Side-chain changes in a minibinder directed at a YopX domain protein

The target was a YopX domain-containing protein from Bacillales, possibly represented here by a single domain.

Target sequence: MIKNGNYCIFKGEEYEMTEDMDGNLLILTDNPLSIKEGFIDRFNSKVFSKIVTPHEITNCYSIRTKGKLDGKVVNISKETTDQYYIGTSDSIIAQELGLEQTDKYYYDKWIPKDQVEVFEEKIDIKF

Starting binder, a helical protein of 93 residues: MIEILIELIKALKKNSGNLRDLIIEFIKELKKTDDDDAKKIVKIVIKILEDLAKKIKDKKLPKYIKRLKKKSSKLSMVFWIAEVLFYFIEKNQ

Structure prediction before any mutation:
Amino acid sequence: MIKNGNYCIFKGEEYEMTEDMDGNLLILTDNPLSIKEGFIDRFNSKVFSKIVTPHEITNCYSIRTKGKLDGKVVNISKETTDQYYIGTSDSIIAQELGLEQTDKYYYDKWIPKDQVEVFEEKIDIKF
Amino acid sequence: MIEILIELIKALKKNSGNLRDLIIEFIKELKKTDDDDAKKIVKIVIKILEDLAKKIKDKKLPKYIKRLKKKSSKLSMVFWIAEVLFYFIEKNQ
């Protein structure tokens, strides 16, 4: 699947990472079996969370999924079987690629996967 | 989902006593909602919270709304909108 966000490794598994309102590191999953590992469903929402300390996690990183199309770099936010949803805030790139404005400062559209070279920009996060 | 959202907005504006149960129901339905629709719904709630934040003079609420606006994944949006909504209740009840 398309990855965009902050991630870390906790006990050998990749989790999405965020913070709570107090600034504590927090990992998220929708897997209900995570309760056995001390995750809680704080809001009865099937979003399970666990506060972790930096020494409990390894390999923290930010991932942004990108595409290269006609020499231009764009963001990729989602996919179907045959298409990527590509986007940019750069109006010049948007005009050259025929993207449609869908937000005040953002342009996007569906494009066939065979027109796009996909790559991930991964940036390590230090504690 | 539309009916739950309308009831939530009304309850937020009136600060009604059943708001806690409404938030839980809203969050459960938001988790089940298609990711694109969920993003649109979250944007609507954010705008309501921003308007309400102008009235209550809480220095932290605008900061939390700003942090919520940066969340882009379904899991982080559901978690954070719940955090902000419950914070708002605690500050106004």
């Amino acid at each position: 699947m398309i990855k965009n966000g902050n991630y870390c490794i906790f006990k050998g598994e990749e989790y999405e990472m965020t913070e709570d309102m107090d600034g504590n590191l927090l990992i998220l999953t929708d897997n209900p079996l995570s309760i056995k590992e001390g995750f809680i469903d704080r809001f009865n929402s099937k979003v399970f969370s666990k506060i972790v300390t930096p020494h409990e996690i390894t390999n923290c990183y930010s991932i942004r999924t990108k595409g290269k199309l006609d020499g231009k770099v764009v963001n990729i936010s989602k996919e179907t079987t045959d298409q990527y949803y590509i986007g940019t805030s750069d109006s010049i790139i948007a005009q050259e690629l025929g993207l449609e404005q869908t937000d005040k400062y953002y342009y996007d559209k569906w494009i066939p996967k065979d027109q796009v070279e996909v790559f991930e920009e991964k940036i390590d996060i230090k504690f | 989902m539309i009916e739950i959202l309308i009831e939530l907005i009304k309850a937020l504006k009136k600060n009604s006593g059943n708001l806690r149960d409404l938030i839980i129901e809203f969050i459960k339905e938001l988790k089940k909602t298609d990711d694109d629709d969920a993003k649109k719904i979250v944007k609507i709630v954010i705008k309501i919270l921003e308007d309400l934040a102008k009235k209550i003079k809480d220095k932290k609420l605008p900061k939390y709304i700003k942090r919520l606006k940066k969340k882009s994944s379904k899991l982080s949006m559901v978690f954070w909108i719940a955090e902000v909504l419950f914070y708002f209740i605690e500050k106004n009840q």

The target site combined strand residues, including Glu16, Glu19, Leu26 and Leu28, with loops bearing Met21 and Arg42 to Val47. All structures and binding outcomes were predicted computationally, not measured. Each variant was made from, and compared with, the best design so far, termed the current lead. Changed residues belong to the binder, and their contact partners to the target.

(1) Ile27, against target Ser45, was changed to Gln; Lys43, paired with Asp103, to His; and Tyr87, on Met21, to Trp. Predicted affinity was compromised. Gln27 and Trp87 kept their partners, while His43 lost the salt bridge, but no single cause could be assigned.

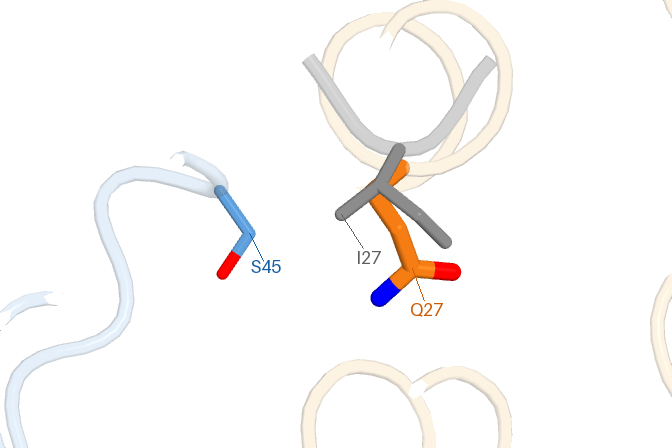
Ile27 to Gln beside target Ser45, with the old side chain gray, the new one orange and target residues blue. Only one of the repeated predictions is pictured each time, with dashes for its possible hydrogen bonds; the text follows the consensus of the predictions, so the two can differ.

(2) Lys31, against target Lys46 and Val47, became Gln; Arg67, bound to Glu19 and the Asp20 backbone, became Gln; and Ser76, grazing Glu16 and Leu28, became Ala. Together these reduced modeled binding. Gln31 shifted to Ser45 and Gln67 disengaged, plausibly because a neutral amide could not replace the charge pairing with Glu19.

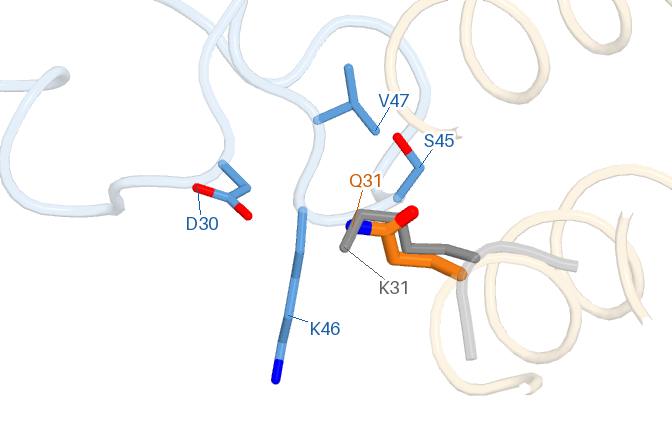
Lys31 to Gln, with target Asp30, Ser45, Lys46 and Val47.

(3) Lys28, touching target Asn44, was changed to Gly, and Phe79, nestled among Leu26, Leu28, Arg42, Phe43 and Ser49, to Gln. The predicted effect was that binding became neither stronger nor weaker. Gly28 made no lasting contact, but Gln79 still reached both leucines and Phe43, suggesting that a ring was not essential.

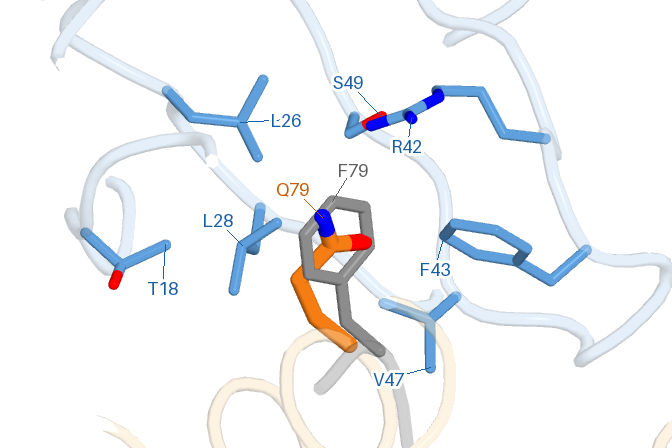
Phe79 to Gln among target Leu26, Leu28, Arg42 and Phe43.

(4) Lys43, the partner of target Asp103, became Arg, and Tyr87, on Met21, became Phe. As modeled, binding appeared unaffected. Phe87 stayed on Met21 and Arg43 lost the salt bridge, so neither that bridge nor the tyrosine hydroxyl seemed necessary.

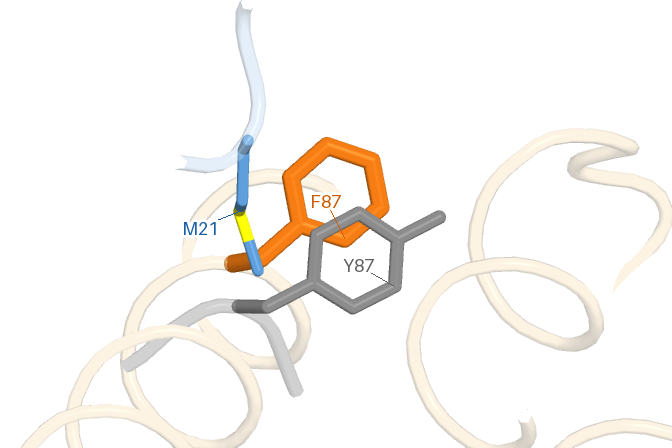
Tyr87 to Phe beside target Met21.

(5) Val78, on target Val47, was changed to Phe; Trp80, hydrogen-bonded to Thr18 and the Glu19 backbone and resting on Glu19 and Met21, to His; and Glu83, touching Met21 and Phe43 and paired with Arg42, to Ile. One would expect this variant to bind far more weakly than the current lead. His80 kept the hydrogen bonds but not the packing, Ile83 could not pair with Arg42, and binder Arg67 and Lys71 lost their bridges to Glu19. These losses probably compounded one another.

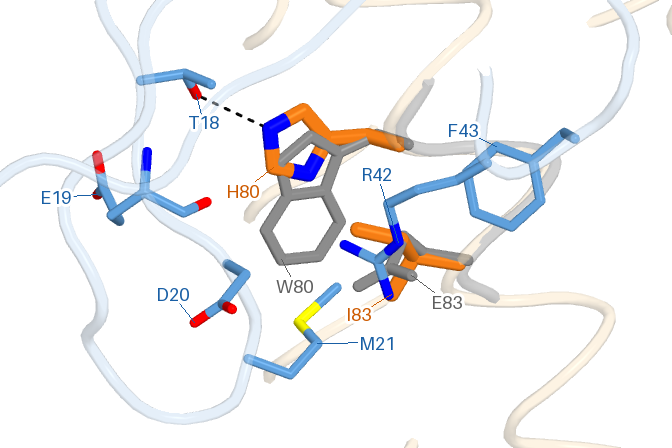
Glu83 to Ile and Trp80 to His, with target Thr18, Glu19, Met21 and Arg42.

(6) Glu3, which had no regular target partner, became Lys, and Ser73, hydrogen-bonded to target Glu16, became Thr. Predicted affinity improved, and this variant became the current lead. Thr73 kept the bond and also leaned against Glu16, presumably through its added methyl group. Lys3 made no contact, though an indirect contribution could not be excluded.

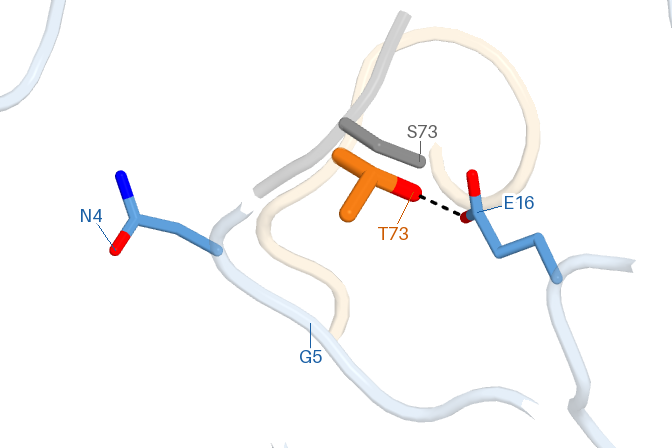
Ser73 to Thr, with target Asn4, Gly5 and Glu16.

(7) Ile2, not engaged with the target, was changed to Lys; Lys28, against Asn44, to Gln; and Val78, on Val47, to Thr. In this binder, the changes did not alter predicted binding. Gln28 hydrogen-bonded to the Asn44 backbone without evident benefit, and Thr78, similar in shape to valine, stayed on Val47.

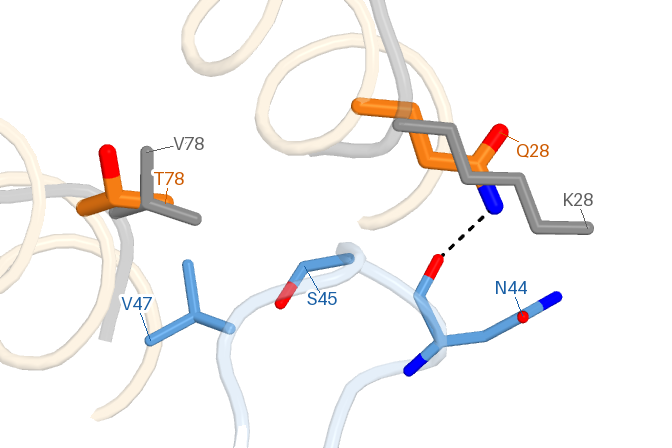
Lys28 to Gln and Val78 to Thr, with target Asn44, Ser45 and Val47.

(8) Lys31, against target Lys46 and Val47, became Val, and Phe79, in the pocket around Leu26 and Phe43, became Leu. The computed result was binding of about the same strength. Val31 moved to Ser45 and Leu79 touched only Leu26. The contacts did not explain why this thinner interface fared no worse.

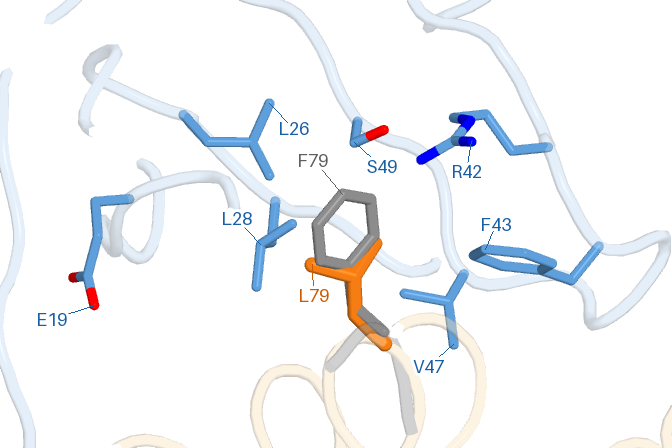
Phe79 to Leu among target Leu26, Leu28, Arg42 and Phe43.

(9) Lys28, beside target Asn44, was changed to Ile, and Phe79, in its largely hydrophobic pocket, to Asp. The modeled pair appeared to impair binding severely. Ile28 still touched Asn44. Asp79 met Leu28 and paired with Arg42, but binder Lys71 and Trp80 lost their hold on Glu19. Placing a carboxylate among leucines probably cost more than the new salt bridge repaid.

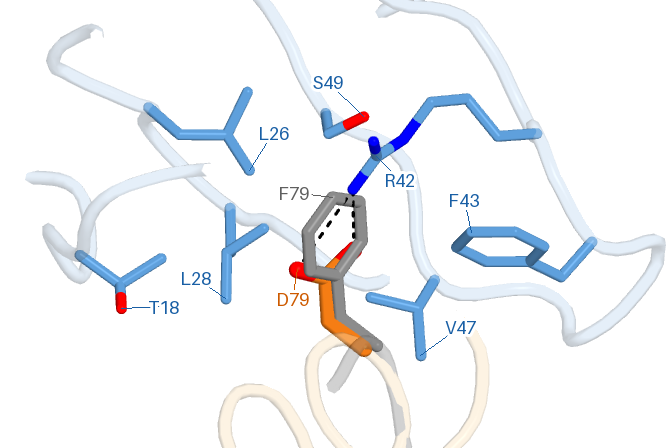
Phe79 to Asp among target Leu26, Leu28, Arg42 and Phe43.

(10) Lys31, against target Lys46 and Val47, became Trp, and Asp36, paired with Lys78, became Lys. This variant would be expected to bind more weakly than the current lead. Trp31 lay against Asp30 and Val47, while Lys36 met Thr102 instead of Lys78. Charge reversal had removed a salt bridge, a plausible cause, although the bulky tryptophan may have contributed.

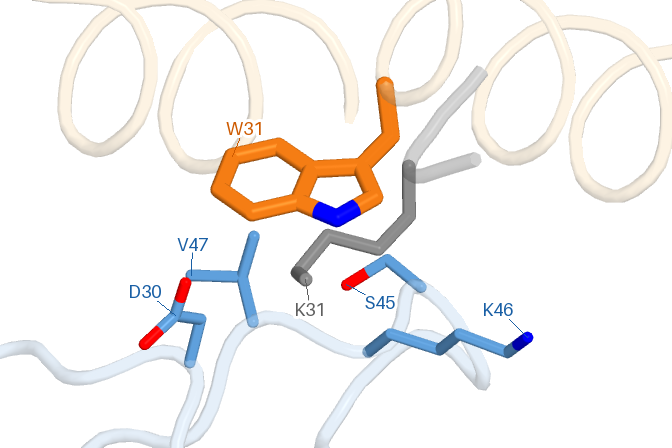
Lys31 to Trp, with target Asp30, Lys46 and Val47.

(11) Lys71, bound to target Thr18 and Glu19, was changed to Arg; the pocket residue Phe79 to Arg; and Glu83, paired with Arg42, to Tyr. Predicted affinity was heavily compromised. Arg71 kept only Thr18, Tyr83 offered Arg42 packing instead of charge pairing, and Arg79 brought a positive charge close to Arg42. Repulsion and lost salt bridges were both likely contributors.

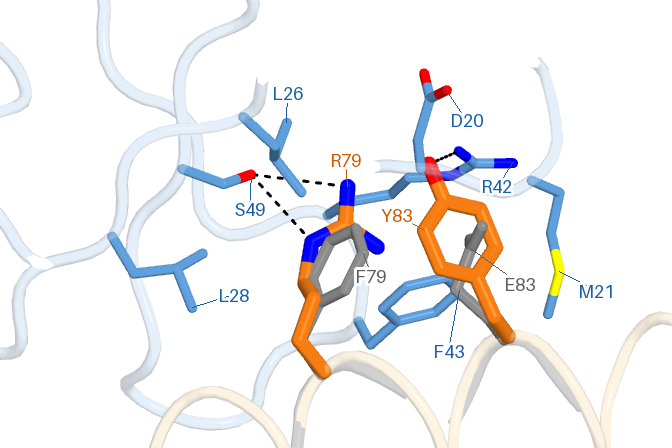
Phe79 to Arg and Glu83 to Tyr, with target Met21, Leu26, Arg42 and Phe43.

(12) Lys71, bound to target Thr18 and Glu19, became Tyr, and Ala82, against Phe43, became Asp. The pair reduced computed binding. Tyr71 disengaged, and binder Val84 and Tyr87 left Met21. Asp82 gained a hydrogen bond to Ser45, but its charge beside Phe43, or the lost Glu19 bridge, may have outweighed this.

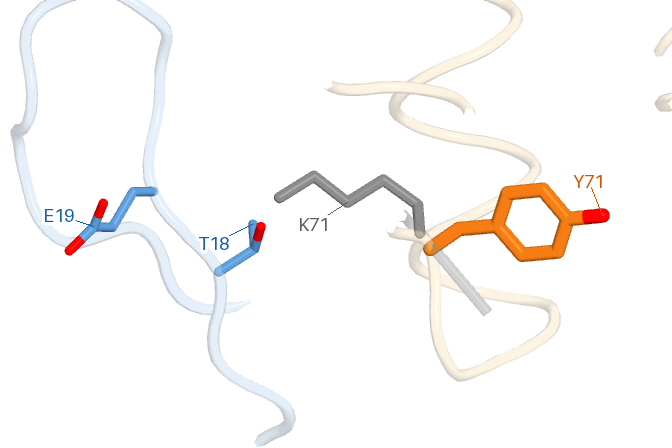
Lys71 to Tyr, with target Thr18 and Glu19.

(13) Lys28, against target Asn44, was changed to Gln; Phe79, in the Leu26 pocket, to Tyr; and Glu83, touching Met21 and Phe43 and paired with Arg42, to Gln. The predicted effect was that binding became stronger, and all three changes entered the current lead. Gln28 bonded to the Asn44 backbone, Tyr79 retained the ring's packing and bonded to Arg42, and Gln83 bonded to Arg42 and the Met21 backbone. Uncharged polar groups may have suited this partly hydrophobic surface.

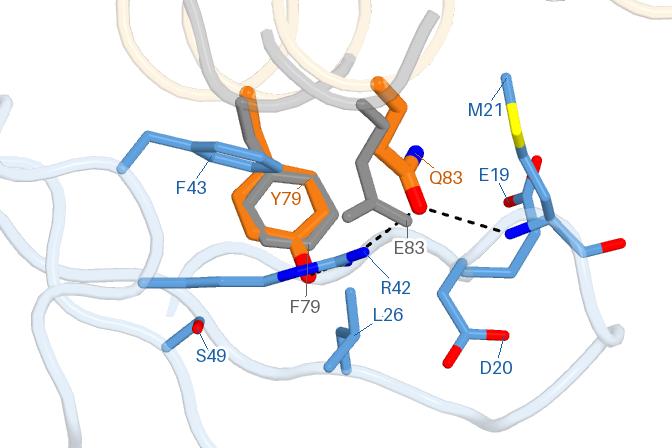
Phe79 to Tyr and Glu83 to Gln, with target Met21, Leu26, Arg42 and Phe43.

(14) Gly17, a loop residue without a target partner, became Pro, and Tyr79, bonded to Arg42, reverted to Phe. In the model, this appeared to leave binding unaffected. Phe79 filled the same pocket, although both it and binder Gln83 lacked hydrogen bonds to Arg42. Since Gln28 had shown no benefit in variant 7, Gln83 seemed the likeliest source of the preceding gain, though it was never tested alone.

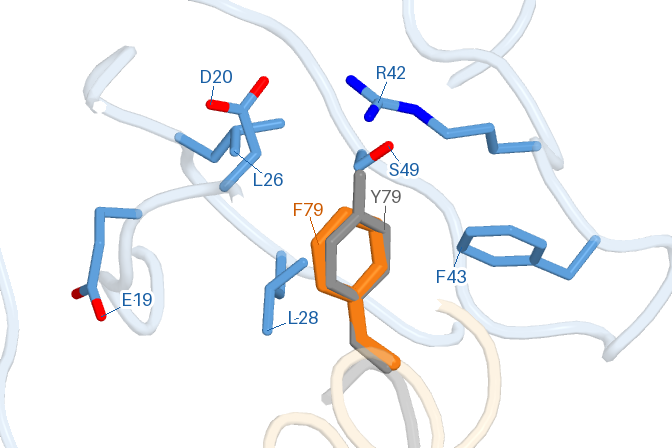
Tyr79 to Phe among target Leu26, Leu28, Arg42 and Phe43.

(15) Ile27, only brushing target Ser45, was changed to Leu, and Val78, on Val47, to Thr. One would expect this variant to bind about as tightly as the current lead. Leu27 settled against Ser45 and Thr78 kept Val47, suggesting that both positions accepted side chains of similar size.

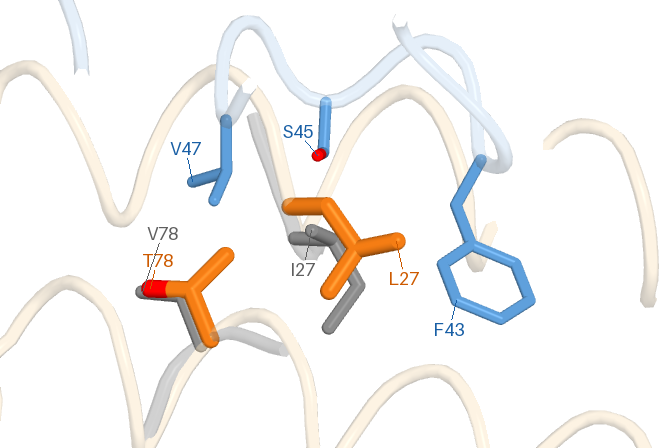
Val78 to Thr and Ile27 to Leu, with target Phe43, Ser45 and Val47.

(16) Asp36, paired with target Lys78, became Leu, and Ala82, against Phe43, became Met. Predicted affinity fell sharply. Leu36 touched Lys78 and Tyr85 without a salt bridge, Met82 spread across Phe43, Ser45 and Val47, and neighboring binder contacts rearranged. Lost charge pairing, crowding of the target loop, or both could have been responsible.

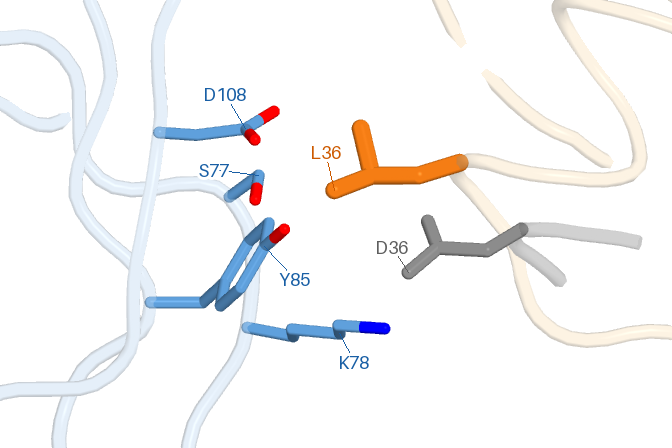
Asp36 to Leu, with target Ser77, Lys78, Tyr85 and Asp108.

The best design overall was variant 13, carrying Glu3 to Lys, Lys28 to Gln, Ser73 to Thr, Phe79 to Tyr and Glu83 to Gln. It was predicted to bind better than the starting binder, with a confidently modeled interface.

Final sequence: MIKILIELIKALKKNSGNLRDLIIEFIQELKKTDDDDAKKIVKIVIKILEDLAKKIKDKKLPKYIKRLKKKSTKLSMVYWIAQVLFYFIEKNQ

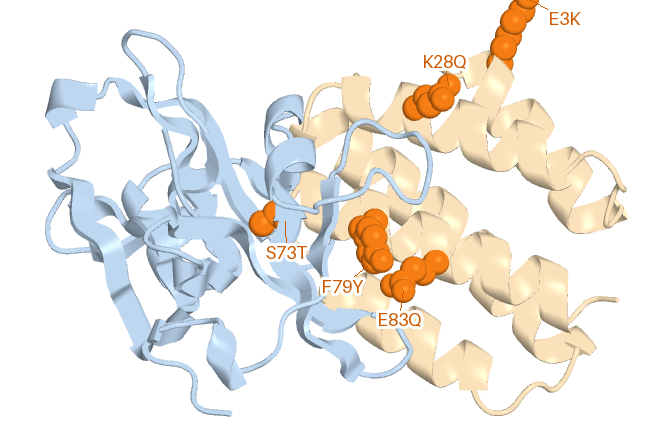
The final complex, with the target pale blue, the binder pale orange and the changed side chains as orange spheres.

The predictions favored an interface carried by the binder's last helix, with Leu75 on target Leu28 and Val47, Trp80 on Glu19 and Met21, and aromatic residues at 86 and 87 on Phe43 and Met21, respectively. Binder position 79 accepted Phe, Tyr, Leu or Gln, whereas variants with a charge there fared far worse. The best design paired Gln83 with the Met21 backbone and Thr73 with Glu16. Around this core, the predictions favored binder Arg67 and Lys71 opposite target Glu19, and binder Asp36 opposite target Lys78, while position 28 and the bridge to Asp103 mattered little. Although the changes were always tested in combination, the results argued against breaking the Glu19 or Lys78 salt bridges, shrinking Trp80, placing Ile or Tyr at 83, or enlarging Ala82.